Researcher: The target is a Bacteroidales protein containing a polymerase beta nucleotidyltransferase domain, and the binder is a 93-residue minibinder with three helices.

Target sequence: MYGLSDTVITDICSVFRSFPNIDKVLIFGSRAKGTYSEGSDIDLAAVGENITFNQLMDINIQIEDLGLLYKVDVVDYNKNVGTPIGEHIDRVGLLFYEKQ

Starting binder: SLYREIKKLYEELKKFSPDAIELVEEKTEEEEKKFFAGKRAEDDRLEAAVEADPGNEAAASAYFKWMRKMARAQIEIAYKAILEILEELLKKQ

Predicted structure:
Amino acid sequence: MYGLSDTVITDICSVFRSFPNIDKVLIFGSRAKGTYSEGSDIDLAAVGENITFNQLMDINIQIEDLGLLYKVDVVDYNKNVGTPIGEHIDRVGLLFYEKQ
Amino acid sequence: SLYREIKKLYEELKKFSPDAIELVEEKTEEEEKKFFAGKRAEDDRLEAAVEADPGNEAAASAYFKWMRKMARAQIEIAYKAILEILEELLKKQ
């Protein structure tokens, strides 16, 4: 899915699951449209209430600590509403994680 | 990693001057607005090329590479804002 193994997806989602204020995560960029190359970065947008700067840094650090072969960048969706990034996410973003 | 450096500096700034955190947030938002305003035309052009021919892999690739570049730049803007505010506070000592 998105050119990623189930293990990679599961490991990344486990990080998001540890932050209860994150309601869902969208994937955007090249992997969302299937135009990725080998080793392409993973672009994610976290959707949730009151995501703090520290939480966003912690999320990105914890994902880096998984030791994946991919560079993963997670942005705060609500901070990007109305920007070109937010408009792109609105247009092409696909569900990557949803809180149960 | 960049995220670890950013978090480390943010926590040090918060300990040094808790009030400066609001200044960092304000500066980051202001610089992001300037950055995205200067990028609107290129974003519109790249998006239009994708919409004109959804099967064009080259156009889609260029647009998504552009989006990744902008997302990365957003993080770097926050880093720069932290550094600039910290530098300003240190000059007042």

Where does the binder sit?

Modeller: Its first helix lies along target Phe53, Met57 and Ile61. The second meets target Pro84, Glu87 and Arg91, while the third reaches target His88, the Gly29 loop and the acidic pair Asp41 and Asp43. All the structures and effects on binding here come from computation, with nothing measured experimentally.

Researcher: Each variant is compared with the baseline, the best design so far. What do Glu32Lys and Arg68Leu do? Binder Glu32 grazes target Lys79, while Arg68, in helix 3, lies against target Asp41 and Asp43, forming a salt bridge with the former.

Modeller: The pair is predicted to be harmful. Lys32 remains peripheral, Leu68 touches target Asp41 without the bridge, and binder Glu11 loses its hydrogen bond to target Asn54. Removing a positive charge beside an acidic patch may be the cost, though the mutations aren't separated.

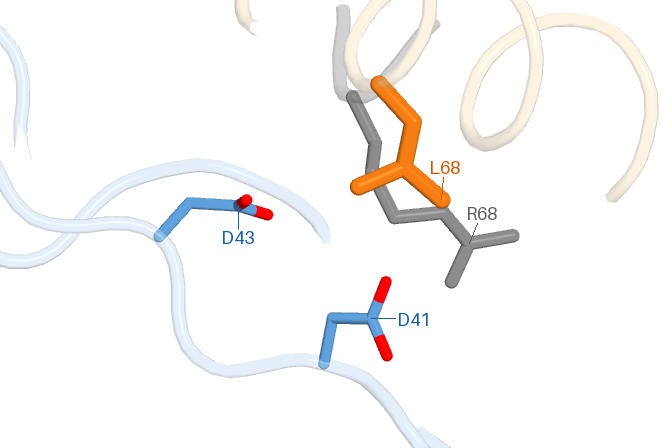
Arg68Leu beside target Asp41 and Asp43, with the old side chain gray, the new one orange and target residues blue. In every panel, a dashed line is a polar contact in that particular model; the description keeps to bonds found in a majority of the models.

Researcher: What about Ser61Thr with Met67Leu, both in helix 3? Ser61 has no lasting contact, and Met67 rests on target Pro84 and His88.

Modeller: This variant scores level with the baseline and isn't adopted. Leu67 retains only target His88, and binder Lys7 gains a hydrogen bond to target Asn54. A shorter hydrophobic side chain seems adequate here.

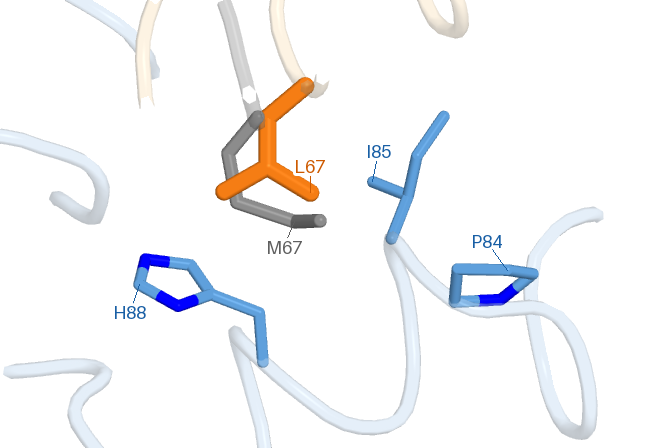
Met67Leu with target Pro84, Ile85 and His88.

Researcher: In helix 1, Lys7 lies across target Met57, Asp58 and Ile61, pairing its charge with Asp58. How does Lys7Phe fare?

Modeller: It scores below the baseline. The ring keeps those neighbours and adds target Asn54, but cannot form the salt bridge. Since packing also increases elsewhere along the helix, the contacts don't settle the cause.

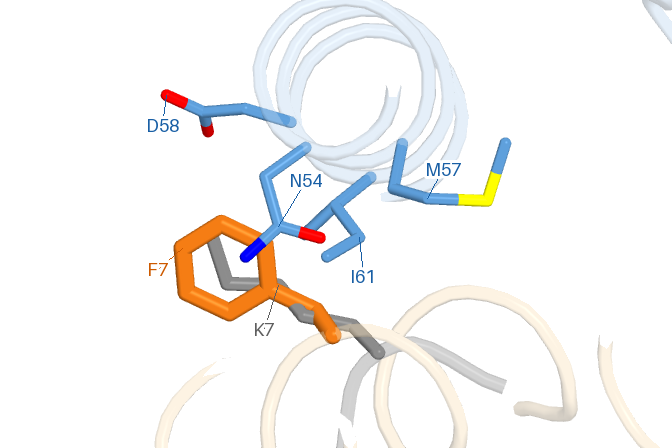
Lys7Phe among target Asn54, Met57, Asp58 and Ile61.

Researcher: And Tyr79Lys, at a helix 3 position with no consistent target contact?

Modeller: It is predicted to be harmless, with no gain to carry forward. Binder Lys7 picks up a hydrogen bond to target Asn54, but Lys79 stays off the interface, which probably explains the indifference.

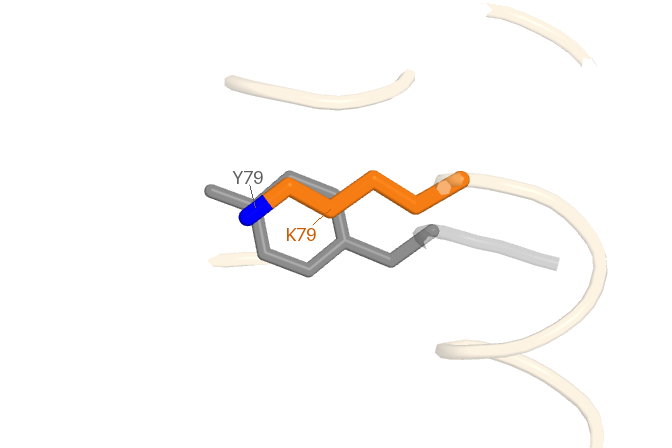
Tyr79Lys, with no target residue near enough to draw.

Researcher: Tyr3, early in helix 1, leans on target Met57 and Asn60 and hydrogen-bonds to Asp73. What happens with Tyr3Thr?

Modeller: The prediction is that it is severely damaging. Thr3 touches target Met57 and Ile61 but loses Asn60 and Asp73, and new hydrogen bonds elsewhere don't compensate. A small, branched side chain probably cannot span the surface that the ring covers.

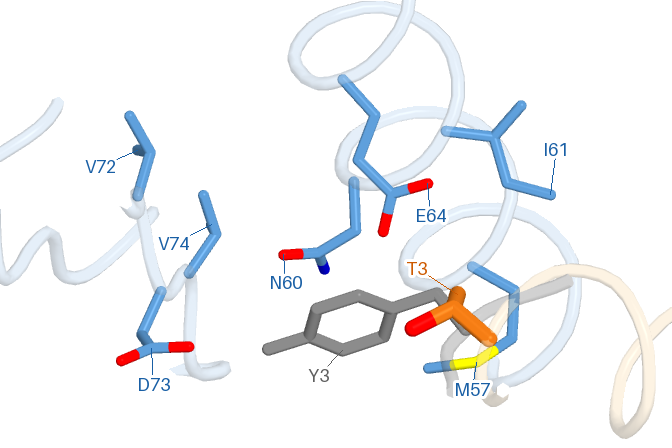
Tyr3Thr with target residues including Met57, Asn60, Ile61 and Asp73.

Researcher: Trp66, in helix 3, makes no stable contact with the target. What does Trp66Leu do?

Modeller: It scores above the starting design and becomes the baseline. Leu66 doesn't engage the target either, but binder Gln74 now rests against target Ile85. The smaller residue may let the helix settle differently, although the contacts offer no direct explanation.

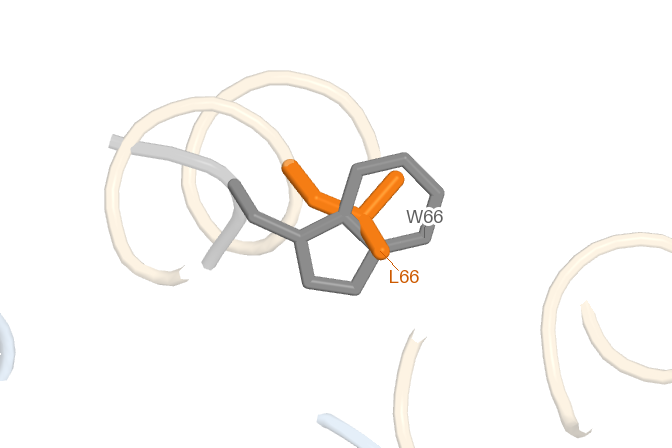
Trp66Leu, with no target residue within drawing range.

Researcher: On that background, what about Tyr10Asn with Gln74Arg? Tyr10, in helix 1, covers target Phe53 and Asn54. Gln74, in helix 3, hydrogen-bonds to target Asn80 besides touching Ile85.

Modeller: Together they score far below the baseline. Asn10 only brushes target Phe53, while Arg74 turns to target Lys79 and bonds to its backbone. Binder Lys7 also slips off target Met57 and Ile61. Lost hydrophobic cover is a plausible cause, but either mutation could contribute.

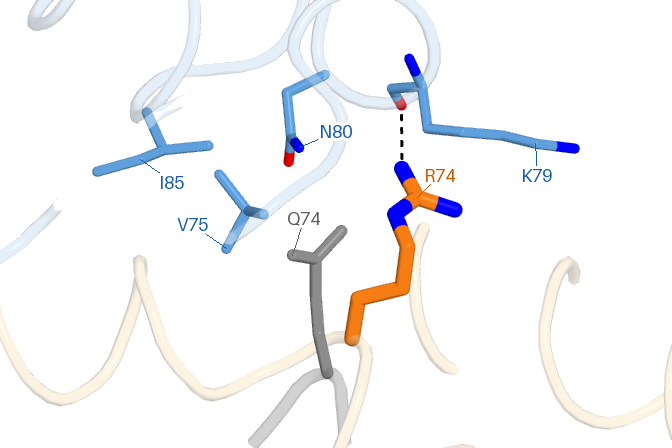
Gln74Arg near target Val75, Lys79, Asn80 and Ile85.

Researcher: How do Phe64Ile and Met67Tyr do? Phe64, in helix 3, nestles among target Gly29, Ser30, Lys33 and His88, and Met67 also touches that histidine.

Modeller: They are predicted to be damaging. Ile64 reaches only target Ser30, whereas Tyr67 keeps target His88. That suggests isoleucine cannot replace a broad, flat ring here, though the tyrosine may share the blame.

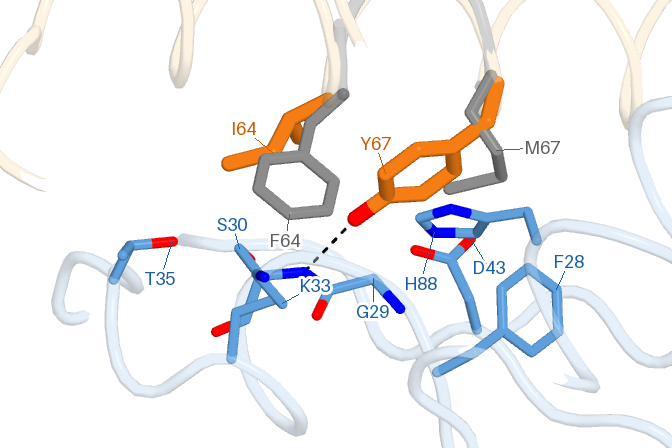
Phe64Ile and Met67Tyr with target residues including Gly29, Ser30, Lys33 and His88.

Researcher: Consider Tyr3His with Phe64Tyr. Tyr3 still meets target Met57, Asn60 and Asp73, and Phe64 sits between the target's Gly29 loop and His88.

Modeller: This pair is predicted to be tolerated, leaving the baseline unchanged. His3 contacts target Met57, Asn60 and Ile61 and hydrogen-bonds to target Glu64. Tyr64 keeps the old ring's neighbours, although binder Tyr63 and Gln74 lose some packing. Both positions seem to accept another aromatic ring.

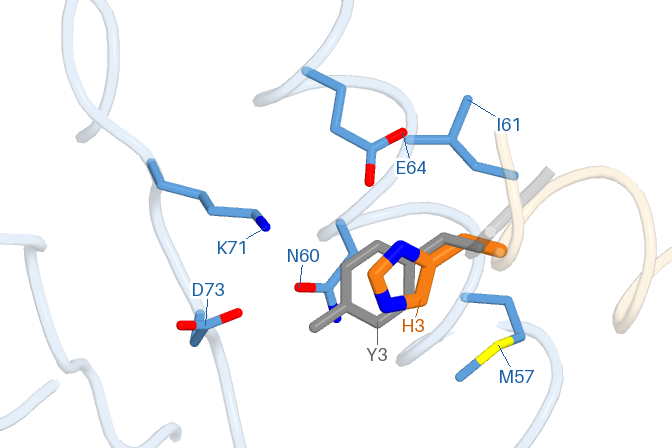
Tyr3His with target residues including Met57, Asn60, Glu64 and Asp73.

Researcher: What of Ile6Leu and Tyr10Val in helix 1? Ile6 touches target Phe53 and Met57, and Tyr10 touches target Phe53 and Asn54.

Modeller: The variant scores below the baseline. Leu6 retains only target Met57, and Val10 only target Phe53. Binder Lys7 and Ile75 also lose contact with target Met57. Thinner packing over this hydrophobic patch is the likely reason.

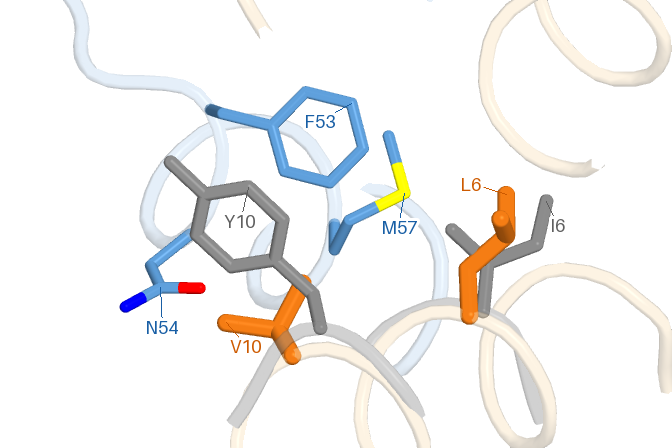
Ile6Leu and Tyr10Val facing target Phe53, Asn54 and Met57.

Researcher: In this baseline, Arg68 forms salt bridges with both target Asp41 and Asp43. What does Arg68Lys change?

Modeller: It is predicted to be harmless, and arginine stays. Lys68 bridges only to target Asp41, so a positive charge near the patch may matter more than the exact pairing.

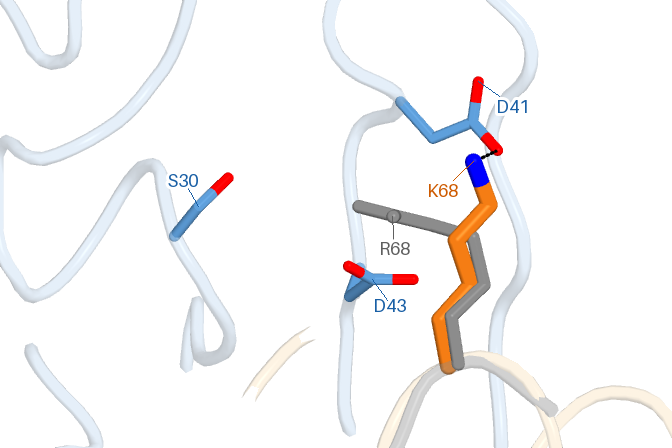
Arg68Lys beside target Ser30, Asp41 and Asp43.

Researcher: And Asp43Asn with Ala71Ile? The binder's own Asp43, in helix 2, touches target Pro84 and lies near the negative charge of target Glu87. Ala71, in helix 3, hardly reaches target Ile85.

Modeller: The combination is predicted to be advantageous, and both mutations join the baseline. Asn43 keeps target Pro84 without the like-charge pairing. Ile71 extends to target Phe28, Asp43, Asp73 and Ile85, though binder Gln74 leaves that isoleucine. Reduced repulsion and better filling of space are both plausible, and neither is isolated.

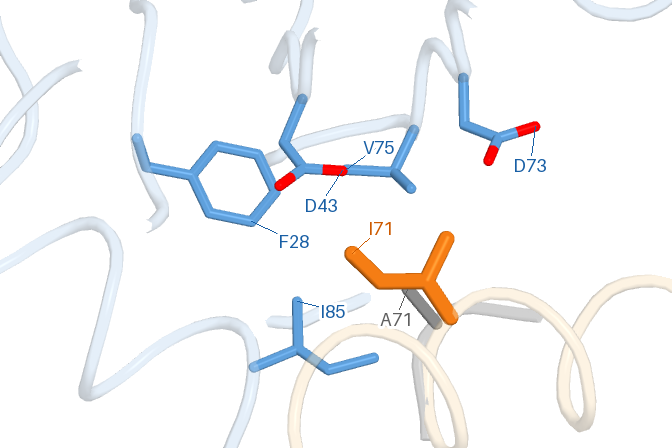
Ala71Ile among target Phe28, Asp43, Asp73, Val75 and Ile85.

Researcher: Lys7 still lies over target Met57 and Ile61 and bridges to Asp58. How does Lys7Ser compare?

Modeller: It scores about the same and isn't retained. Ser7 only skims target Met57 and Ile61, while binder Arg68 gains a salt bridge to target Asp73. Either that compensates, or the lysine contributes less than its contacts suggest.

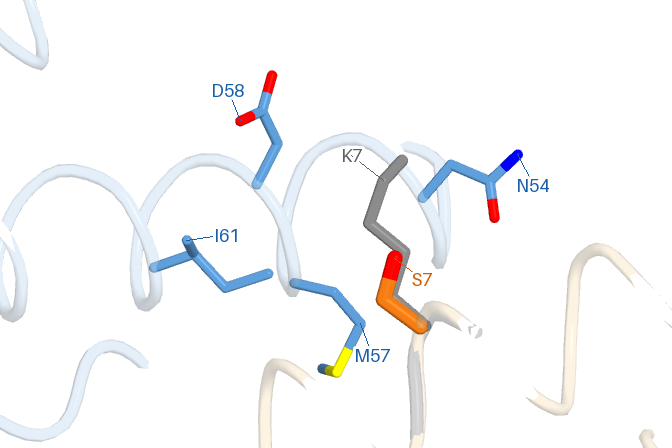
Lys7Ser with target Asn54, Met57, Asp58 and Ile61.

Researcher: What happens when Phe64Tyr comes with Met67Ile? Phe64 contacts target Gly29, Ser30, Lys33 and His88, and Met67 now meets target Ile85 and His88.

Modeller: This is predicted to be helpful, so both are carried forward. Tyr64 keeps the same partners, Ile67 touches only target His88, and binder Ile71 shifts from target Ile85 to Val75. Helix 3 may fit a little differently, but the contacts don't clearly explain the gain or assign it to either mutation.

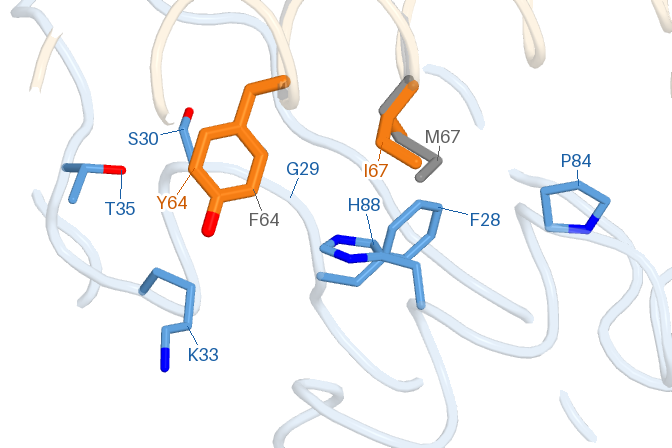
Phe64Tyr and Met67Ile with target residues including Gly29, Ser30, Lys33 and His88.

Researcher: How about Tyr3Phe with Ile75Leu? Tyr3 lies on target Met57 and Asn60, with hydrogen bonds to Asn60 and Asp73. Ile75, in helix 3, just grazes target Asp73.

Modeller: The pair scores on a par with the baseline, which stands. Phe3 loses the hydrogen bonds but covers target Met57, Asn60, Ile61 and Glu64. Leu75 reaches target Met57, and binder Gln74 regains target Ile85. The ring appears more important than its hydroxyl, although added packing could mask a loss.

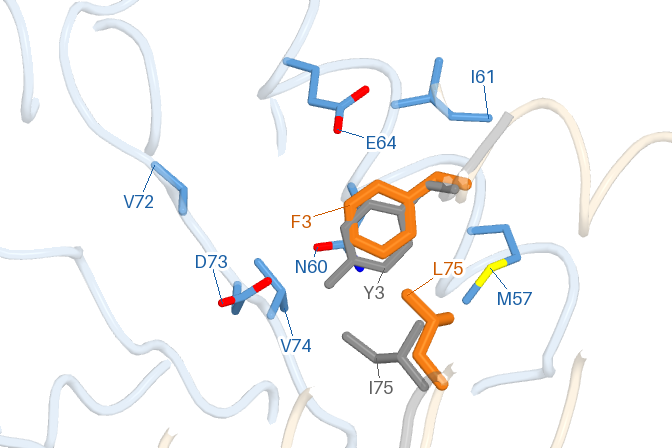
Tyr3Phe and Ile75Leu with target residues including Met57, Asn60, Ile61 and Asp73.

Researcher: And Ile6Thr with Lys7Phe? Ile6 sits against target Phe53 and Met57, and Lys7 against target Met57, Ile61 and its charge partner Asp58.

Modeller: They are predicted to be tolerated, without displacing the baseline. Thr6 keeps both neighbours, and Phe7 contacts target Asn54, Met57 and Ile61. Since Lys7Phe alone is predicted to harm the starting design, its effect seems to depend on the surrounding sequence.

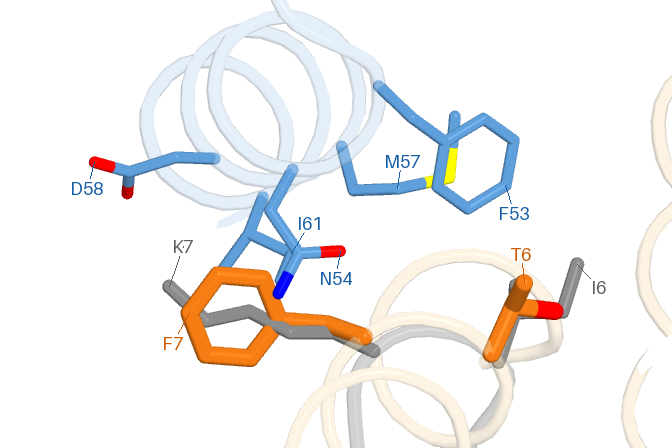
Ile6Thr and Lys7Phe beside target Phe53, Asn54, Met57, Asp58 and Ile61.

Researcher: What do Glu22Ala and Tyr64Phe do? Glu22, in helix 2, has no regular target partner, while Tyr64 meets target Gly29, Ser30, Lys33 and His88.

Modeller: Their predicted effect is neutral, so neither is kept. Ala22 stays off the interface, and Phe64 preserves the ring's contacts. The hydroxyl seems dispensable, which hints that Met67Ile matters more in the earlier pairing, though it is never examined alone.

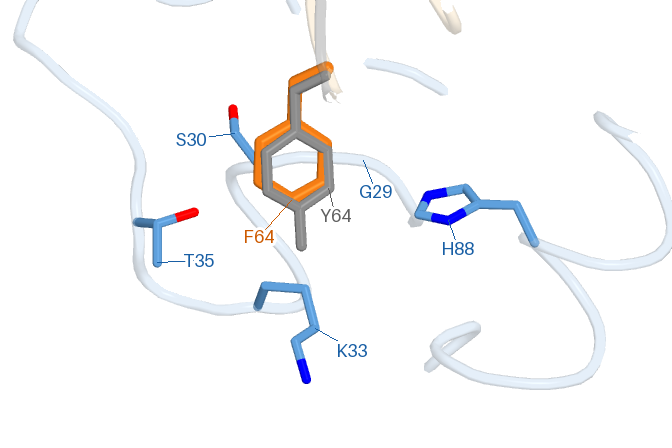
Tyr64Phe among target Gly29, Ser30, Lys33, Thr35 and His88.

Researcher: Which design comes out best overall?

Modeller: The one carrying Asp43Asn, Phe64Tyr, Trp66Leu, Met67Ile and Ala71Ile. It scores far above the starting design, and its interface is predicted with confidence.

Final binder: SLYREIKKLYEELKKFSPDAIELVEEKTEEEEKKFFAGKRAENDRLEAAVEADPGNEAAASAYYKLIRKMIRAQIEIAYKAILEILEELLKKQ

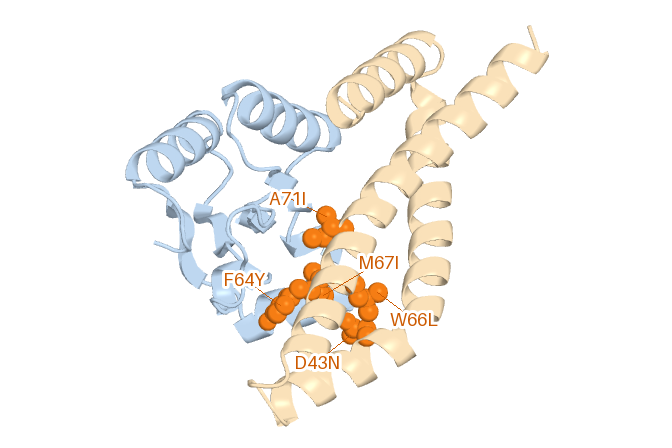
The final complex, with the target pale blue, the binder pale orange and side chains that differ from the start as orange spheres.

Researcher: So what does this target want from a binder?

Modeller: On binder helix 1, the predictions favor an aromatic ring at position 3, against target Met57 and Asn60. Tyrosine serves, and histidine and phenylalanine are tolerated in paired mutations. They also favor keeping Tyr10 over target Phe53 and Asn54, though it only ever changes alongside another residue. Position 7 is more permissive in later baselines, where its salt bridge appears optional.

On helix 3, they favor phenylalanine or tyrosine at 64, between the target's Gly29 loop and His88, an aliphatic residue such as isoleucine at 67, and arginine or lysine at 68 near target Asp41. Isoleucine at binder position 71, reaching target Phe28, is favored together with a neutral residue at binder position 43 near target Glu87. Leucine is preferred to tryptophan at 66, despite lying off the interface.

The changes to avoid, by these predictions, are replacing the rings at binder positions 3, 10 and 64 with smaller nonaromatic side chains and, more tentatively, removing the positive charge at 68 or placing arginine at 74.